User: The target is a bacterial Rrf2 family transcriptional regulator.

Target sequence: MDTKFSVAVHTLVMLSESDDKLTSEAIATSAGTNASYIRKIISLLKKADLLDRIPGSFDYQLEKPKTEMTLLDIYRAVNPNIHIDTHQNANPECPVGGHINAVLDPIAALAEQAMTDQLAGITLDAVIEDIRASYLAAHPDAQI

Starting minibinder: SKAEANSDIRYLKGLSADLTFEAANVTDDEIEDLIGAVELHFKALRKQVAKFPPLSPAIEKAVIRLFPIADELYKFLLKKLAEKEKRNQ

A model of the two together, with the target as the first chain:
């Protein structure tokens, strides 16, 4: 699992909740990464129909409401092959190499299903609310 | 003010880089929307130059350098639009 998923969620939270003037450079500063990486993430999110530019504007809008967009939607957008990959060139003449994938493939499928079931149950809106709650807990006099 | 001008220039530079990336990866159904975004970028650049004369030389130079980039993006996207329309005949 790489950082694409977490950076994609970070990007969507900012685009959903920011009032104005947001570029890939600004998002990159917040996420602790570089603007080129943010541009690639935005491109994947657009391709998955989660995000698009507002006609006549520089700004992006969510193409799926934050109350309906799941973490699974986001994960699939940046990981189009949701697989625990098994190695494919094992030596079939070896007792291990000839049999290991038949054992591991069903185990990998169960793990993948468990992950996708959990991510499908969590909306972007729920993540945003949890971020606000965490921030308010750390800054009890803040208003947001 | 100079602080506001620096913030606006940083935004316009970031936007220029974002539009350049999108143009390089443009799909047929995005071409017209992206042309519109580049046209808005031109308008914002002209507004910035008109808004603060005299600007500091560094700020003025930064804005002036963004115009040729926006012009090249516009020409590139018009070429892509023409190619799209030829394919759809």

Expert: All structures and binding outcomes discussed here are computed predictions, not measurements.

User: The first trial is L19→A in binder helix 1, where the leucine only grazes target R53. What happens?

Expert: Predicted affinity falls sharply, and the variant has no reliable pose. Such slight contact does not explain the loss, though the leucine may support the binder's own fold. The starting design remains the template, the best design so far, on which each trial builds.

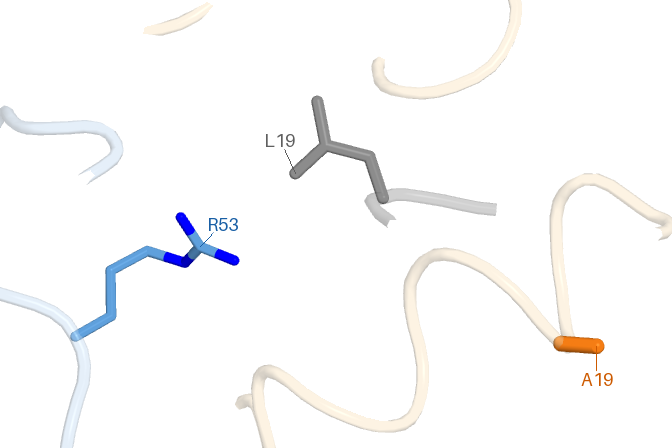
Binder L19→A is overlaid on the earlier pose near target R53, with the old side chain gray, the new one orange and target residues blue. Throughout, dashed lines are the polar contacts of just the one model drawn; the text counts only contacts that most of the models share.

User: Binder F21, also in helix 1, rests against target R39. What does F21→V do?

Expert: It scores far below the template. No binding mode is predicted with confidence. Valine may be a poor substitute for a flat ring that can lie along an arginine side chain.

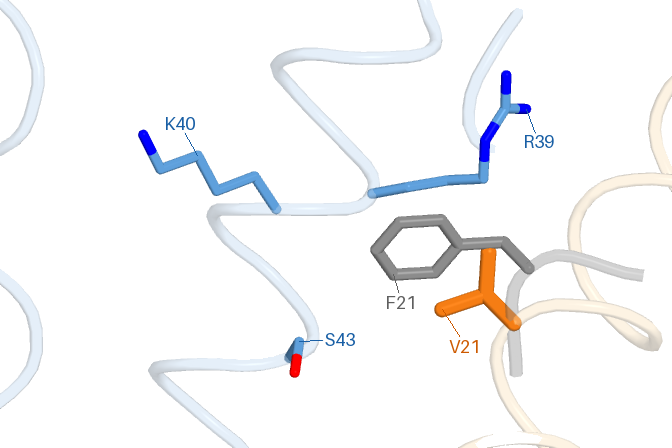
Binder F21→V is shown with target R39, K40 and S43.

User: And A17→L in the same helix, where the alanine just brushes target R39?

Expert: The variant is expected to be a much weaker binder. The leucine makes only glancing contact with target E25 and R39. These charged neighbors may suit a greasy side chain poorly, but the contacts leave the size of the loss unexplained.

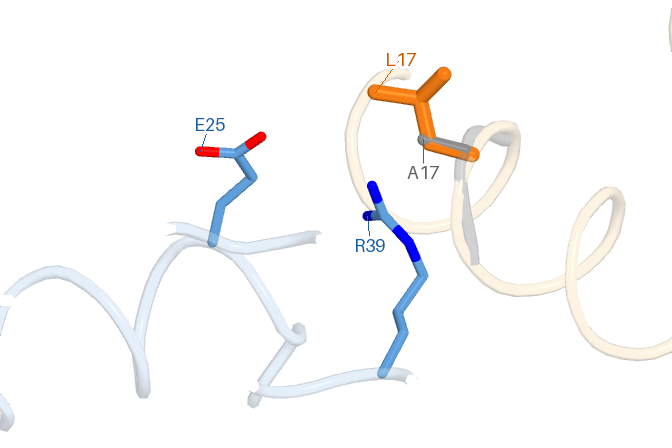
Binder A17→L appears beside target E25 and R39.

User: What if F21→Q replaces the ring on target R39 with a polar amide?

Expert: It underperforms badly in silico and cannot be placed reliably on the target. Glutamine's hydrogen-bonding ability apparently does not compensate for the lost aromatic surface.

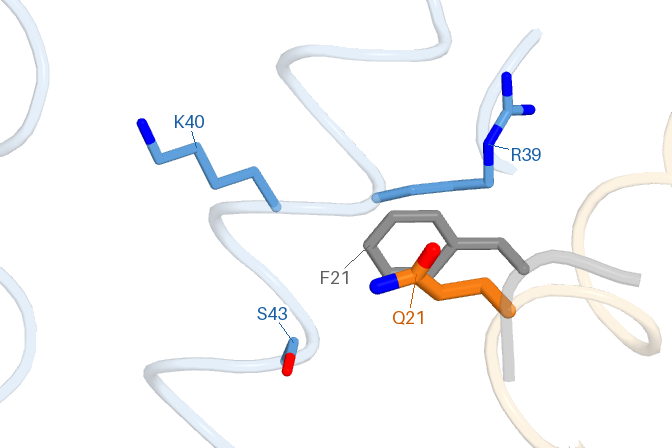
Target R39, K40 and S43 are drawn around binder F21→Q.

User: How about F21→A, which trims that partner of target R39 to a methyl group?

Expert: Predicted affinity falls steeply, and the pose is again uncertain. Alanine favors helices, so lost side-chain packing is a likelier cause than a weakened helix.

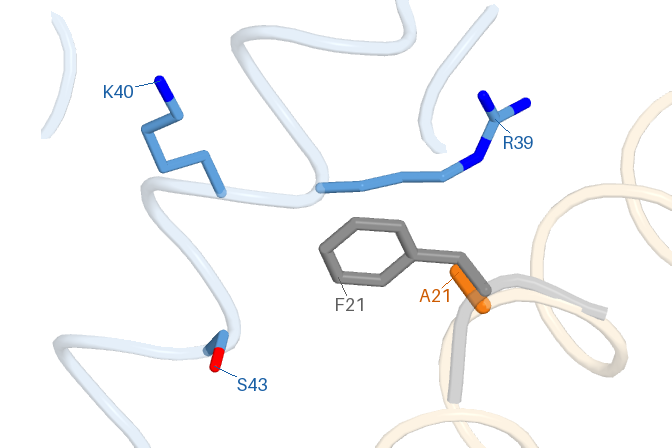
Binder F21→A is seen near target R39, K40 and S43.

User: Binder D18 in helix 1 sits against target S24, hydrogen-bonds to its side chain and backbone, and forms a salt bridge with target R39. What comes of D18→Q?

Expert: It is far inferior by the score, with no dependable pose. Glutamine is neutral and longer, so it gives up the salt bridge and probably misses the geometry those hydrogen bonds require.

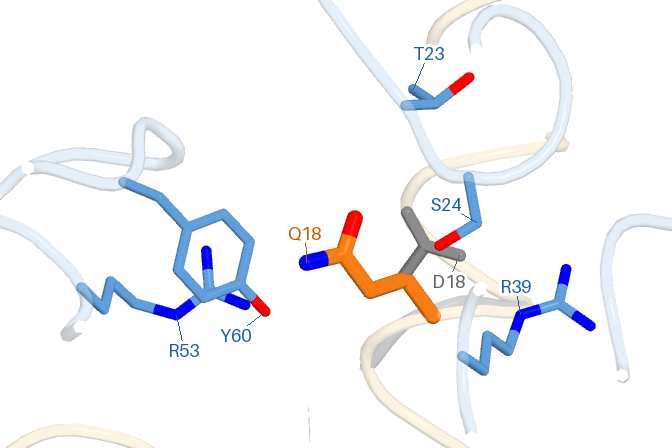
Binder D18→Q is overlaid on the earlier pose among target T23, S24, R39, R53 and Y60.

User: In binder helix 2, A37 lightly touches target R53, S57 and F58. How does A37→L fare?

Expert: Predicted affinity rises. The leucine packs against target R53, G56, S57 and F58, probably filling space beside this loop that alanine leaves open. Binder L19 also gains contact with target F58, and binder D33 hydrogen-bonds to the backbone of target G56. This variant becomes the template.

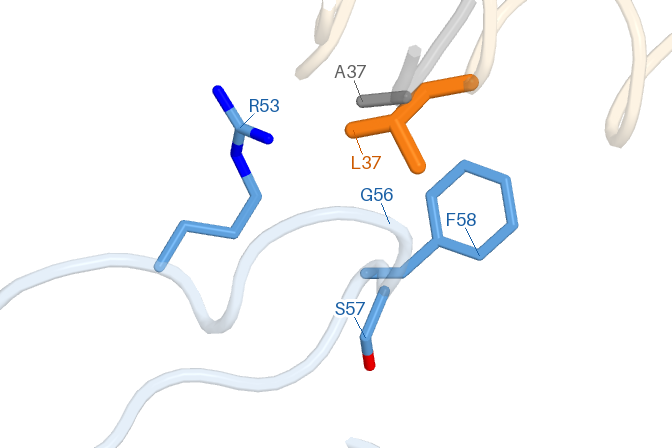
Binder A37→L is shown with target R53, G56, S57 and F58.

User: Binder Y11 in helix 1 lies against target K21 and T23. What is the effect of Y11→L?

Expert: It scores below the template. Leucine only skims those residues, and the salt bridge from binder E22 to target R53 disappears. The shorter side chain seems unable to cover the surface that the ring reaches.

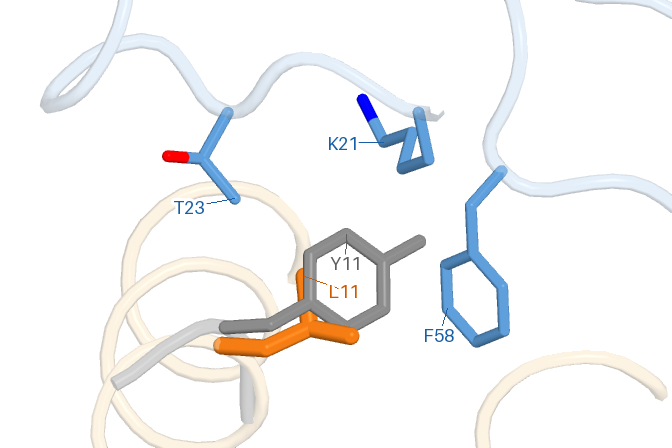
Binder Y11→L appears with target K21, T23 and F58.

User: And Y11→M, at the same contact with target K21 and T23?

Expert: This is expected to be a weaker binder than the template. Methionine keeps the packing with target K21 but not T23, and binder L40 loses its hold on target F58. A flexible chain may cover this patch less well than a broad ring.

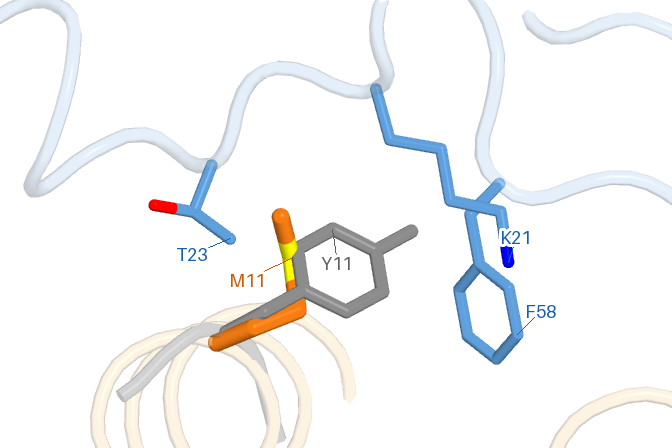
Target K21, T23 and F58 are drawn beside binder Y11→M.

User: Binder P53 lies in a loop and has no persistent target contact. What does P53→E change?

Expert: Predicted affinity is essentially unchanged. The glutamate finds no lasting partner either, as seems natural away from the interface. The template keeps its proline.

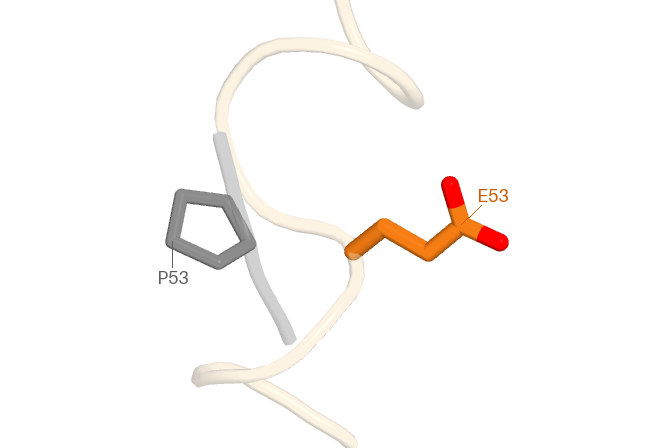
Binder P53→E is shown with the old binder overlaid on the new pose and no target residue near enough to draw.

User: With L37 now in the binder, what does F21→V do at the contact with target R39?

Expert: It underperforms the template by a wide margin in silico. Valine still meets target R39, while binder L34 gains contact with target R53 and binder L40 loses target F58. Merely touching the arginine seems insufficient, and the ring may help set how the whole binder sits.

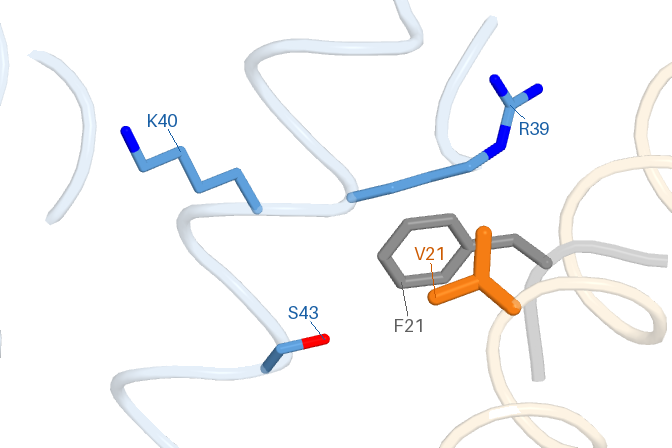
Binder F21→V is pictured with target R39, K40 and S43.

User: Binder E30 in helix 2 forms a salt bridge with target K46. What if E30→R reverses its charge?

Expert: The variant scores about level with the template and is not kept. The bridge is gone and the arginine only brushes target D52, suggesting that the original pairing contributes little.

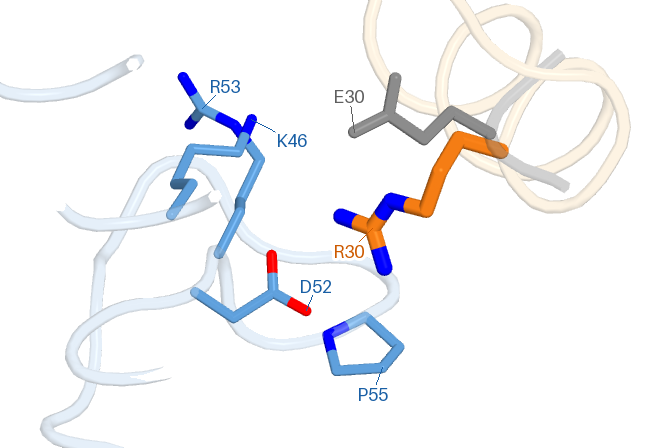
Binder E30→R is shown with target K46, D52, R53 and P55.

User: And E30→G, which removes the side chain that pairs with target K46?

Expert: Predicted affinity holds roughly steady, and the template stands. Glycine makes no lasting target contact. The salt bridge again looks dispensable, perhaps because water competes well for these charges.

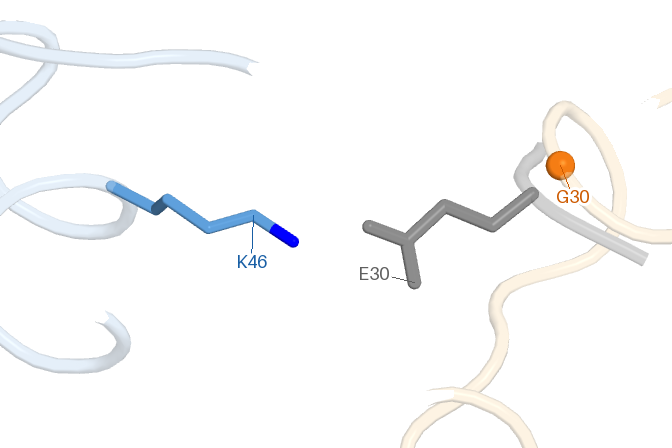
Binder E30→G appears near target K46.

User: The next trial combines Y11→F, E30→K and, in helix 2, L40→F. The tyrosine contacts target K21 and T23, the glutamate target K46, and the leucine target F58. What is the result?

Expert: The combination is inferior by the score. Binder F11 and F40 keep their predecessors' packing partners, while binder K30 forms a salt bridge with target D52. These contacts do not explain the decline, and no single substitution can be blamed.

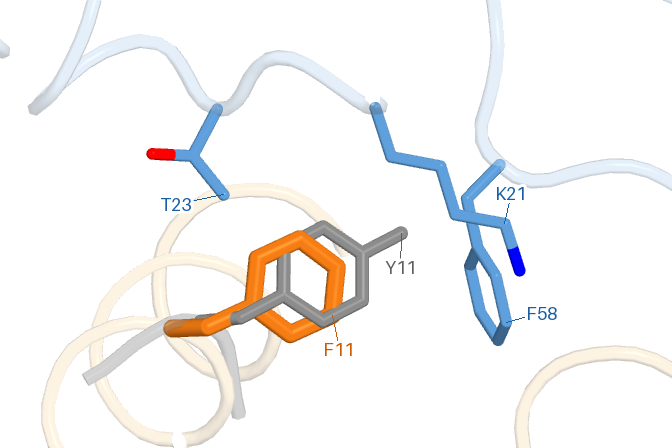
Binder Y11→F is shown beside target K21, T23 and F58.

User: What about N6→D, H41→Y and I64→T together, in helices 1, 2 and 3 respectively? The histidine grazes target F58, and the others have no stable target contact.

Expert: This variant outperforms the template in silico and replaces it. Binder Y41 packs against target F58, while binder D6 and T64 remain unengaged. Binder L19 loses contact with target F58, and binder D33 and L37 lose theirs with target G56. Packing between aromatic rings is a plausible reason for the gain, but the trial isolates none of the substitutions.

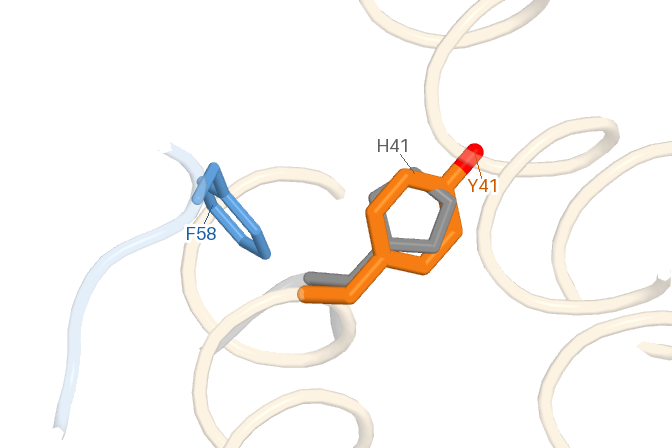
Binder H41→Y is drawn with target F58.

User: Binder D33 in helix 2 now has no consistent partner on the target. How does D33→N do?

Expert: Predicted affinity rises, making this the new template. The asparagine has no steady partner either. Binder L40 picks up target S57 as binder L37 releases it, binder E22 loses its hydrogen bond to target Y60, and binder E30 loses its bridge to target K46. These shifts offer no clear explanation, although removing a charge might ease repulsion in this acidic stretch of the binder.

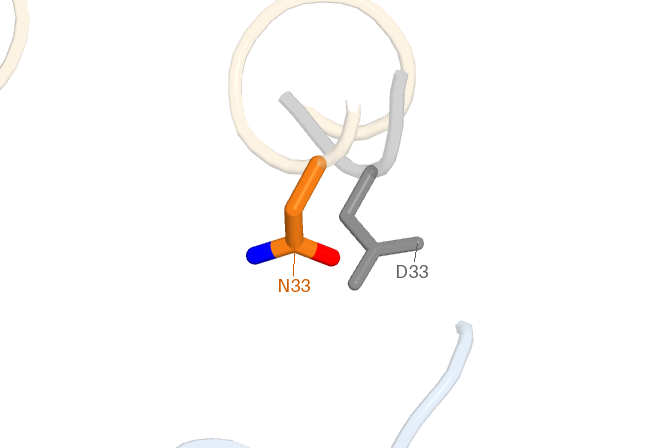
Binder D33→N is shown with no target residue close enough to draw.

User: In this template, binder F21 lies against both R39 and K40 of the target. What follows from F21→S?

Expert: It scores below the template. Serine keeps contact with target R39 but not K40, while binder D18 gains packing against target R39 and binder E22 regains its hydrogen bond to target Y60. Those additions apparently fall short of replacing the ring.

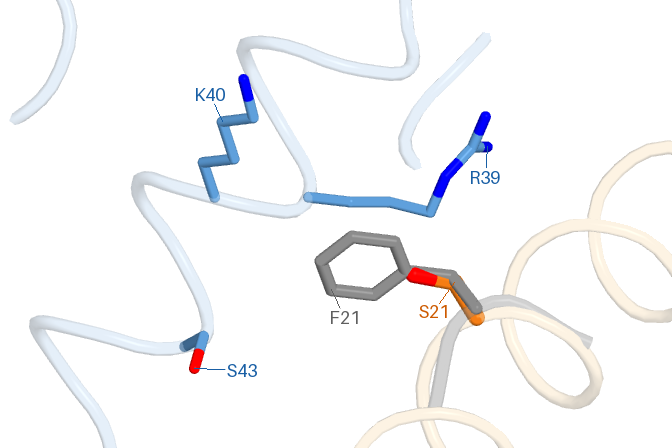
Binder F21→S appears with target R39, K40 and S43.

User: And F21→E, putting a negative charge where the ring meets target R39 and K40?

Expert: The variant is expected to be a far weaker binder. The glutamate packs against target R39, forms a salt bridge with it and hydrogen-bonds to target S36, but no longer packs against target K40. Broad contact with these long side chains seems to matter more than matching their charge.

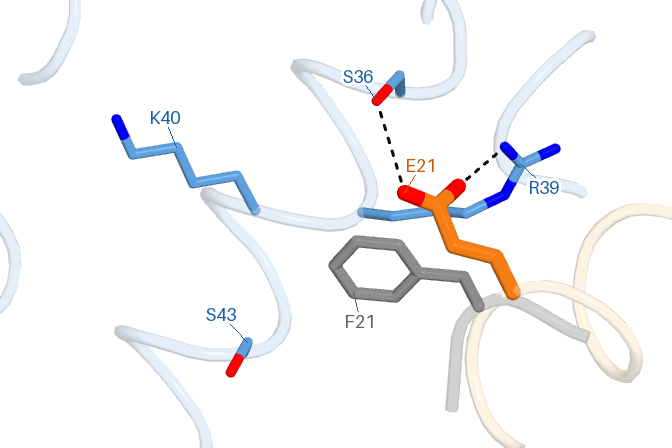
Binder F21→E is shown among target S36, R39, K40 and S43.

User: Which design is best overall?

Expert: It is the template that emerges from the D33→N trial, carrying N6→D, D33→N, A37→L, H41→Y and I64→T. It scores far above the starting design, and its interface is predicted with confidence.

Final sequence: SKAEADSDIRYLKGLSADLTFEAANVTDDEIENLIGLVELYFKALRKQVAKFPPLSPAIEKAVTRLFPIADELYKFLLKKLAEKEKRNQ

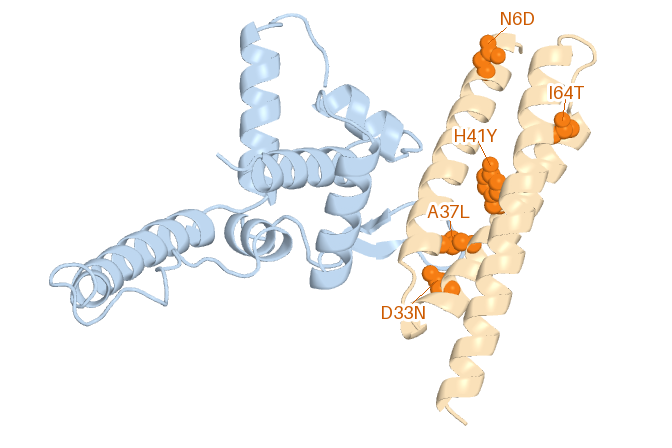
The whole final complex shows the target in pale blue, the binder in pale orange and the side chains that differ from the start as orange spheres.

User: What does this target want from a binder?

Expert: On binder helix 1, the predictions favor aromatic rings at Y11, against target K21 and T23, and at F21, against target R39 and K40. Between them they favor a short acid, D18, which hydrogen-bonds to target S24 and pairs with target R39. Binder L15 contacts target T23 and F58, and binder E22 pairs with target R53, though neither position is varied here.

On helix 2, they favor sizable hydrophobic or aromatic side chains around target F58, supplied by binder L37, L40 and Y41. The evidence is cleanest for L37, since Y41 arrives with other substitutions. Neutral asparagine is preferred to aspartate at binder position 33, while the charge at position 30 matters little.

The predictions argue against small, aliphatic or polar replacements for binder F21, even one that adds a salt bridge. They also disfavor leucine or methionine at binder position 11, glutamine at 18, leucine at 17 and alanine at 19, those last positions showing that a residue can matter despite scant contact with the target.